A glycine on a strand of the target, a DUF721 domain-containing protein from Betaproteobacteria, offered its bare backbone for hydrogen bonding beside a leucine-rich helical surface. The starting design, an 87-residue minibinder, met this site mainly through its third and fourth helices.

Target sequence: MTPPPKQQAHTRPLSEALGANAMLGNLLERLRESEARLRCVRQVLPPAMRAHVRGGVLDEEGWNLLVPNSAVAAKLRQCLPLIEQVLLEDGWRRVALRVKVQAPER

Starting design: SEALEIAESIKKELAKGNHEKMMKLLDKLREELKKNPFSVEVLLKVFKILAKIAKEIAKNFDAEAAIEALEKIAEIFDVIEEKIKQQ

This is the structural model for those sequences.
């Protein structure tokens, strides 16, 4: 019994969609990890700084910590050794920390 | 087609960093795709535009804002896949 005729046009769009869904799932997983790491980091930040630090991209090369201006960036950079320590103690895999200035969300 | 116009509008609002407008347009696109028929060609174009948008969202917004938008894009991908399977 032969299988039904191949629907290559439908199979191609479905295969491409499944690949994009896997890519989207990967992006979401990494962003959710960024949020989880941020919750850990906020516990060691001064209260006045906590609202200003947001999580950004997490990839194989590192994790971006987003701040609104260079003054907050300078303060956060002074905290990086403590942040790295608390993340490792909480069980997170080591990644490079990058402080990036980015305007607040609109 | 209207779906393609909405997808291009999402791209424009992303370039401006307007998360709120982008979120409203994502909802509009999902509803447009649910209520109207479209050719496979149009559905694939919308899908490709949204895949590129998803990568840019992850780069250009903080993680909380990006997650909100990407979850809506995931819903739209599900609608597109369902519509293609029906053809």
């Amino acid at each position: 019994m032969t299988p039904p005729p191949k629907q290559q046009a439908h199979t191609r769009p479905l295969s491409e969609a499944l690949g994009a869904n896997a890519m989207l799932g990967n992006l979401l997983e990494r962003l959710r990890e960024s949020e989880a790491r941020l919750r850990c980091v906020r516990q060691v930040l001064p209260p006045a700084m906590r609202a200003h630090v947001r999580g950004g991209v997490l990839d194989e090369e590192g994790w971006n910590l987003l701040v609104p201006n260079s003054a907050v960036a300078a303060k956060l950079r002074q905290c990086l050794p403590l942040i790295e320590q608390v993340l490792l103690e909480d069980g997170w895999r080591r990644v490079a920390l990058r402080v990036k200035v980015q305007a607040p969300e609109r | 087609s209207e779906a393609l116009e909405i997808a291009e509008s999402i791209k424009k609002e992303l370039a401006k960093g307007n998360h709120e407008k982008m979120m409203k347009l994502l909802d509009k696109l999902r509803e447009e795709l649910k209520k109207n028929p479209f050719s496979v060609e149009v559905l694939l174009k919308v899908f490709k535009i949204l895949a590129k948008i998803a990568k840019e969202i992850a780069k250009n917004f903080d993680a909380e804002a990006a997650i909100e938008a990407l979850e809506k894009i995931a819903e739209i991908f599900d609608v597109i896949e369902e519509k293609i399977k029906q053809q």

All structures and binding effects described here were computed, and none was tested experimentally. Each variant was compared with its parent, the best design up to that point.

## A51Y and D62Y

The A51Y/D62Y variant was built from the starting design and was predicted to be the weaker binder. In the parent, Ala51 on helix 3 grazed target Met23, while Asp62, in the loop before helix 4, formed a salt bridge with target Arg54. The variant could not be placed reliably on the target. Added bulk or the lost charge may have been responsible, but neither tyrosine could be blamed individually.

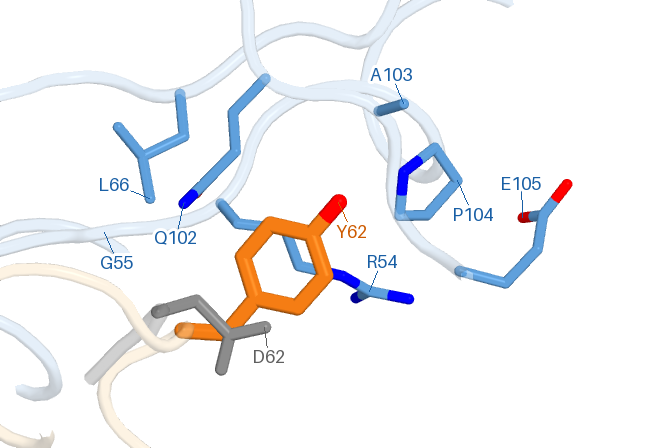
D62Y, with the old side chain in gray, the new one in orange and target residues, including Arg54, Gly55 and Glu105, in blue. The close-ups each come from a single predicted structure, whose polar contacts are dashed; a bond that most other predictions lack is treated as absent in the text.

## A63V

The predicted effect of A63V was much weaker binding. Binder Ala63, at the start of helix 4, rested against target Leu31 and Glu35 and made a backbone hydrogen bond with the strand glycine, Gly55. Modeling gave no dependable complex for the variant. A branched side chain may have hindered the close approach of the two backbones.

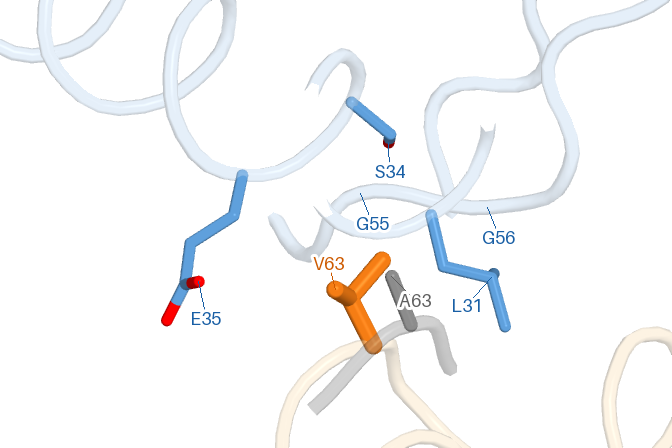
A63V beside target Leu31, Glu35 and Gly55.

## F47L and I73K

In the computational screen, F47L with I73K was predicted to weaken binding greatly. Phe47 on binder helix 3 had covered target Glu16, Ala17 and Ala20, and Ile73 on helix 4 had lightly brushed target Leu24. The variant's placement was uncertain. A charge near that leucine was a plausible liability, although this pair could not separate the two mutations.

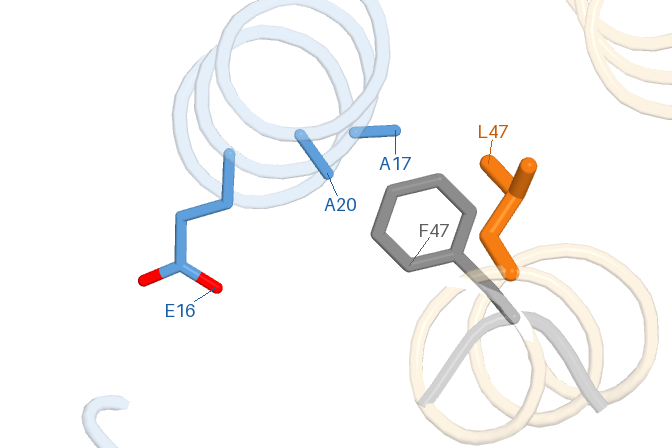
F47L beside target Glu16, Ala17 and Ala20.

## D62S

Built from the still unchanged starting design, the D62S variant was predicted to be a far stronger binder and became the parent. Serine gave up the salt bridge with target Arg54 but stayed against that residue, and it hydrogen-bonded to target Glu105 through both backbone and side chain. Binder Phe61 and Ala65 also met Glu105, and binder Glu20 gained a backbone hydrogen bond with target Arg106.

Replacing a negative charge with a small hydroxyl group probably let the acidic Glu105 settle against the loop. This apparently outweighed further losses: the salt bridge from binder Glu64 to Arg54, and the contact of binder Phe47 with target Glu16.

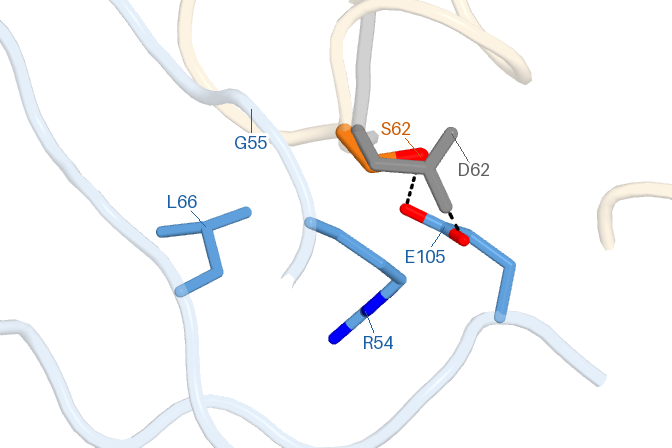
D62S with target Arg54, Gly55, Leu66 and Glu105.

## A63K

The expected effect of A63K on the new parent was a large loss of binding. Alanine had fitted against target Leu31 and Glu35, whereas the lysine variant had no trustworthy bound arrangement. Lysine could in principle pair with Glu35, but lack of room probably mattered more than charge.

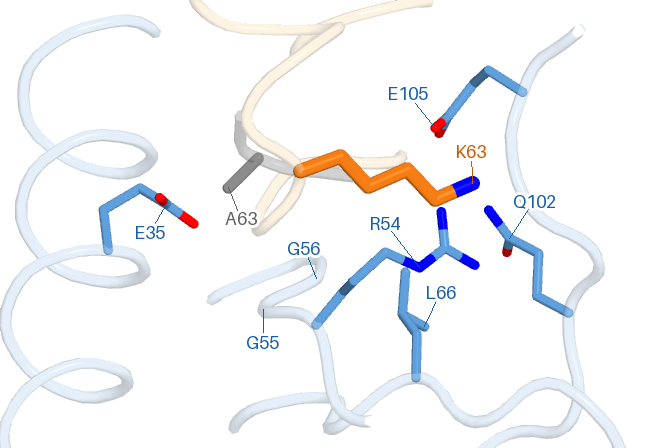
The A63K variant laid onto the parent's pose, near target Glu35, Arg54, Gly55 and Glu105.

## F61H and A63V

Together, F61H and A63V were predicted to weaken binding sharply. In the parent, loop residue Phe61 lay against target Glu105 and Ala63 bonded to target Gly55. The variant's contacts could not be established. Valine alone had already been modeled as damaging and may have sufficed here, leaving the histidine's effect unknown.

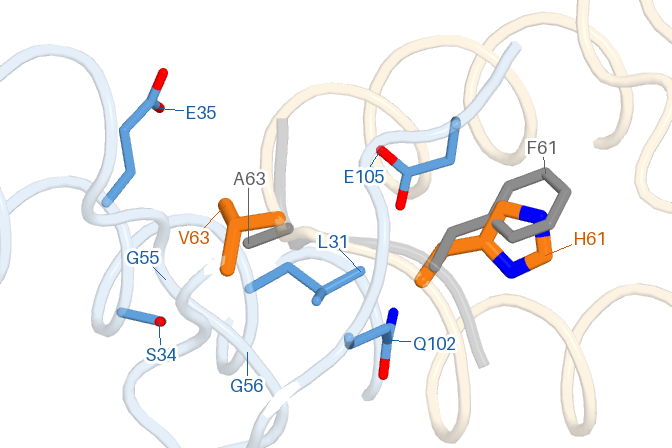
F61H and A63V with target Leu31, Glu35, Gly55 and Glu105.

## A7L and F38Y

The A7L/F38Y variant, built on the D62S parent, was computed to be the stronger binder, and both mutations were carried forward. Binder position 7 lay in helix 1 and position 38 in a loop, and neither touched the target consistently before or after. The contacts did not explain the gain, and neither mutation was tried alone.

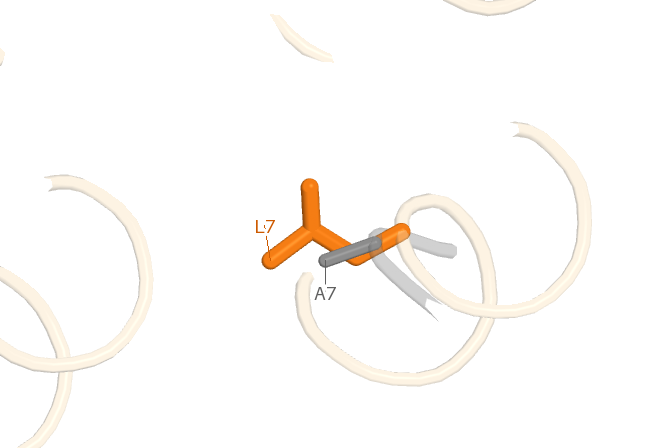
A7L, with no target residue close enough to be drawn.

## E81A

The expected effect of E81A was weaker binding. Glu81 on binder helix 4 had hydrogen-bonded to target Asn21, while alanine made no lasting contact. The methyl group presumably removed a polar interaction and was too short to supply anything in its place.

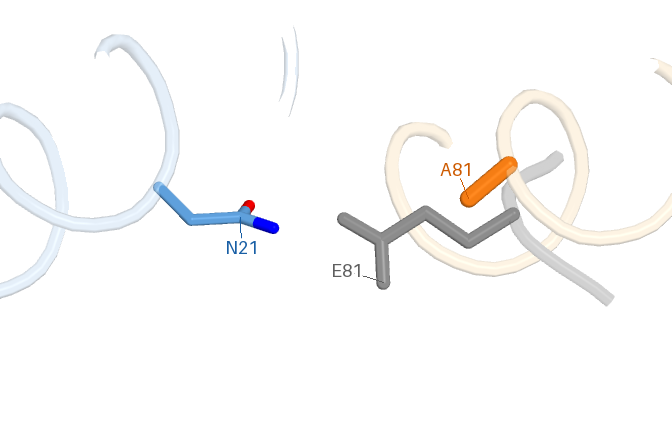
E81A beside target Asn21.

## S62M

The screen predicted that S62M would weaken binding greatly. In this parent, the Ser62 side chain hydrogen-bonded to target Arg54 and Glu105. Methionine kept the Arg54 contact and the backbone bond to Glu105 but lost the hydroxyl's bonds. The parent's backbone bonds from Gly17, His19 and Glu20 to target Arg106 also disappeared.

New contacts from binder Glu81 and Lys85 to target Leu14 did not compensate. Since methionine is also neutral, serine's advantage probably involved its small size and hydrogen bonding as well as its lack of charge.

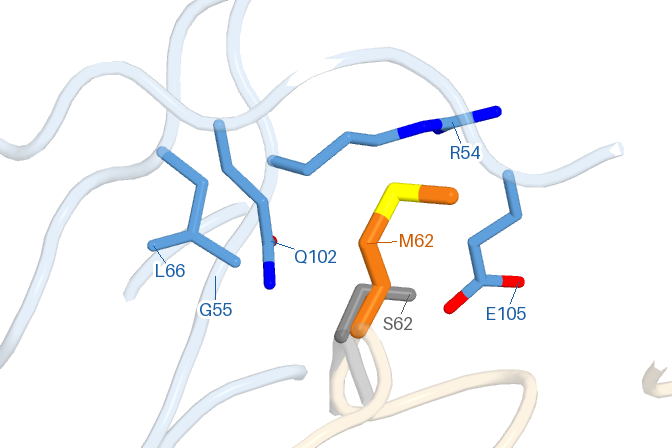
S62M with target Arg54, Gly55, Gln102 and Glu105.

## A63L

The A63L variant was modeled as a much weaker binder than its parent. Alanine's snug fit against target Leu31 and Glu35 gave way to a complex too uncertain to interpret. Leucine would ordinarily suit a hydrophobic neighbor, so size again seemed the obstacle.

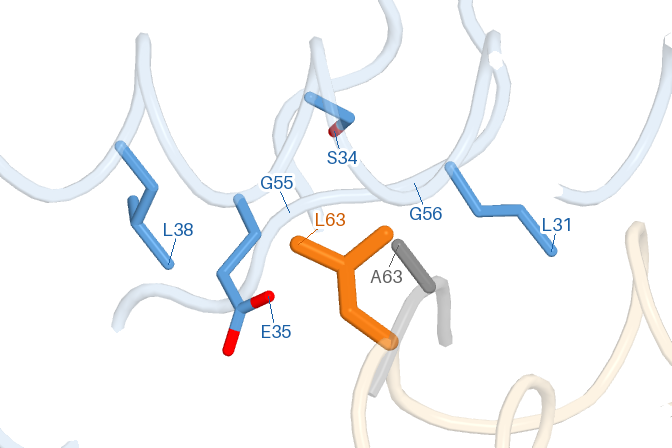
A63L among target Leu31, Ser34, Glu35, Leu38 and Gly55.

## K55P

The expected effect of K55P was a decline in binding. Lys55 on binder helix 3 had leaned on target Met23, and proline kept that contact while also reaching target Leu27. However, binder Ala58 lost Leu27, and binder Gly17 and His19 lost their backbone bonds to target Arg106. Proline lacks the amide hydrogen that a helix uses, so it may have distorted helix 3 and shifted other contacts.

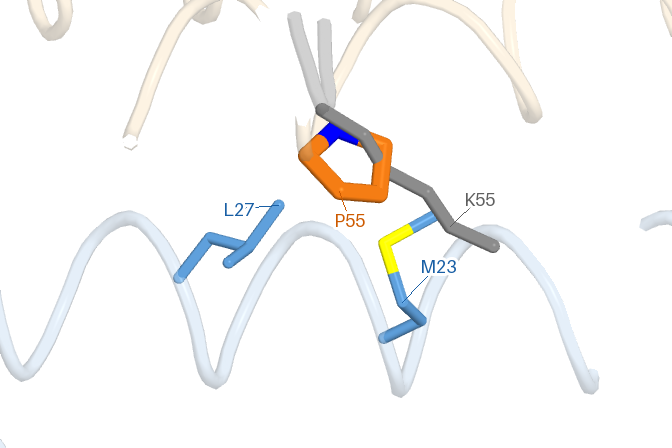
K55P beside target Met23 and Leu27.

## A63V on the later parent

With D62S, A7L and F38Y in place, A63V was again predicted to weaken binding greatly. This time the complex could be interpreted. Valine retained alanine's contacts, including the backbone bond, and also pressed against target Gly55 and Gly56. Binder Val40 gained target Pro13, but binder Ile67 lost target Arg32, and binder Gly17 and His19 lost their bonds to target Arg106. Making room for valine seemed to disturb the fit elsewhere.

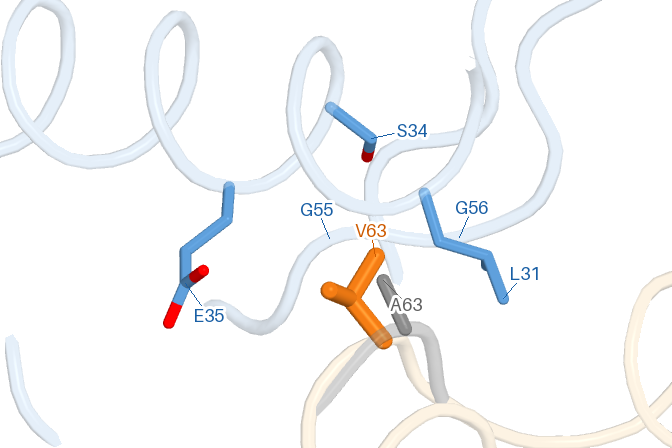
A63V with target Leu31, Glu35, Gly55 and Gly56.

## L70K and F77Y

The L70K/F77Y variant came from the same parent and was predicted to bind far more weakly. On binder helix 4, Leu70 had nestled among target Leu24, Leu27, Leu28 and Leu31, and Phe77 had covered target Ala20 and Leu24. No reliable placement emerged for the variant. Burying lysine among leucines was the likelier problem, although tyrosine's hydroxyl could have contributed.

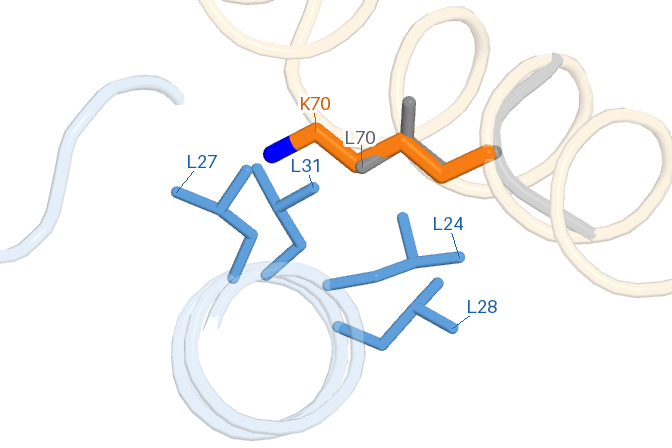
L70K, with the variant laid onto the parent's pose, among target Leu24, Leu27, Leu28 and Leu31.

## A63H

The predicted effect of A63H was a steep drop in binding. Histidine kept alanine's contacts, reached target Ser34 and Leu38, and added a hydrogen bond to the backbone of target Gly55. Binder Glu64 also ceased to sit near the like charge of target Glu35. These seemingly favorable changes did not explain the result, though strain from a bulky ring would be consistent with the other substitutions here.

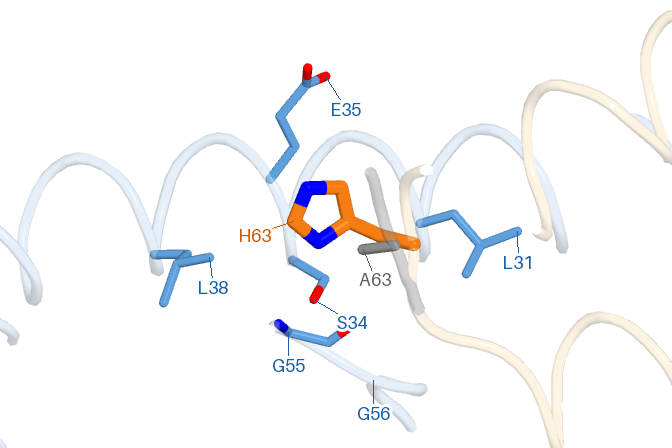
A63H among target Leu31, Ser34, Glu35, Leu38 and Gly55.

## F47L

In the screen, F47L alone was predicted to strengthen binding, and the variant became the parent. Like phenylalanine, leucine lay against target Ala17 and Ala20. Elsewhere, binder Val40, Ile73 and Phe77 gained contacts with target Pro13, Leu24 and Asn21, respectively, while binder Glu81 lost its hydrogen bond to Asn21.

The smaller side chain may have let the helices seat more closely. The result also pointed to I73K as the liability in the earlier pair, although that variant had a different parent.

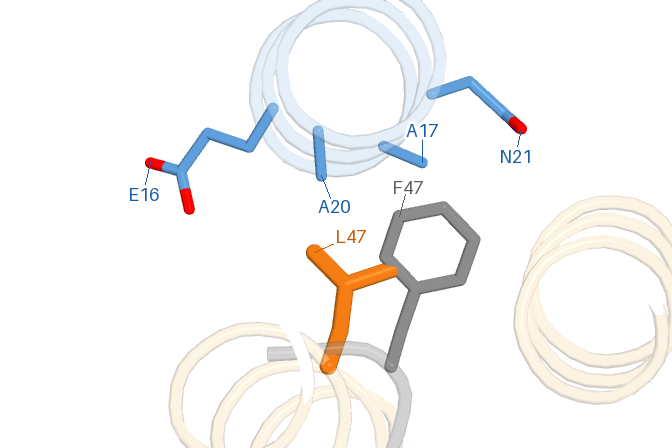
F47L with target Glu16, Ala17, Ala20 and Asn21.

## E81F

The E81F variant, built on the F47L parent, was predicted to bind about equally well and was not carried forward. Binder Glu81 by then only skimmed target Leu14, Leu18 and Asn21, whereas phenylalanine made fuller contact with both leucines. The added hydrophobic contact may simply have offset the loss of a well-solvated side chain.

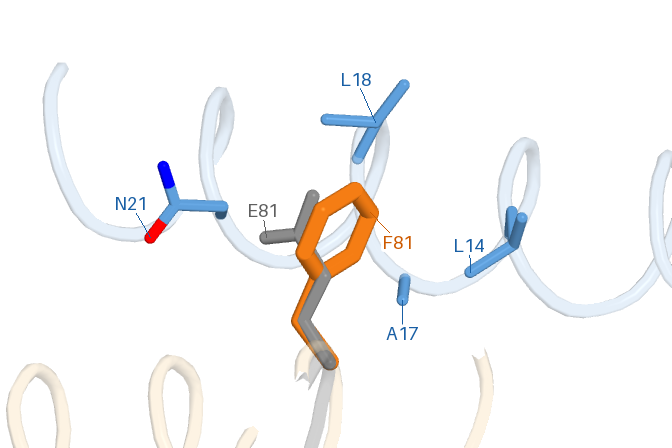
E81F near target Leu14, Ala17, Leu18 and Asn21.

## The best design and the target's preferences

The best design carried A7L, F38Y, F47L and D62S. It was predicted to bind far more strongly than the starting design, and its interface was modeled with confidence.

Final design: SEALEILESIKKELAKGNHEKMMKLLDKLREELKKNPYSVEVLLKVLKILAKIAKEIAKNFSAEAAIEALEKIAEIFDVIEEKIKQQ

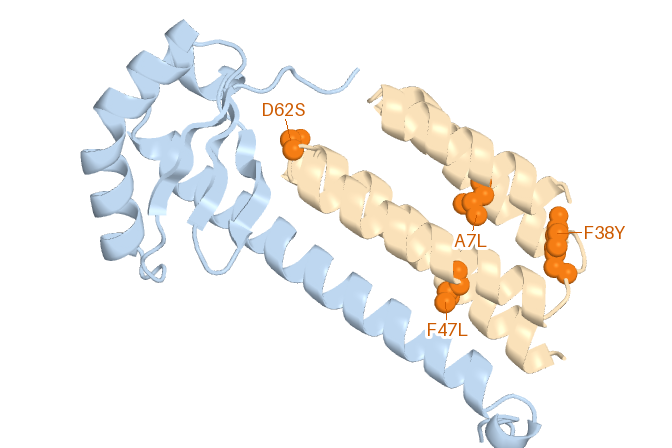
The whole final complex, with the target in pale blue, the binder in pale orange and the side chains changed by A7L, F38Y, F47L and D62S as orange spheres.

The predictions favored small side chains where the binder's loop entered helix 4. Ala63 allowed a close backbone pairing with target Gly55, and the neutral, polar Ser62 lay against target Arg54 while bonding to Glu105. Backbone bonds from binder His19 and Glu20 to target Arg106 extended this end of the interface.

Along the target's helices, the models favored a hydrophobic binder face. Ala58, Ala66, Ile67, Leu70, Ile73 and Phe77 covered the target's patch of Leu24, Leu27, Leu28 and Leu31. Leucine was preferred to phenylalanine at binder position 47, opposite target Ala17 and Ala20, and binder Val40, Leu44 and Ile84 gathered around target Pro13. Salt bridges from binder Lys48 to target Glu16 and from binder Glu71 to target Arg32 flanked this face, though neither was varied. At binder position 81, glutamate was predicted to do better than alanine and, on a later parent, about as well as phenylalanine.

The predictions argued most consistently against anything larger than alanine at binder position 63, even when it added contacts. They also disfavored aspartate or methionine in place of Ser62, proline at position 55 in helix 3 and, on the less direct evidence of paired mutations, lysine at positions 70 or 73 facing the target's leucines.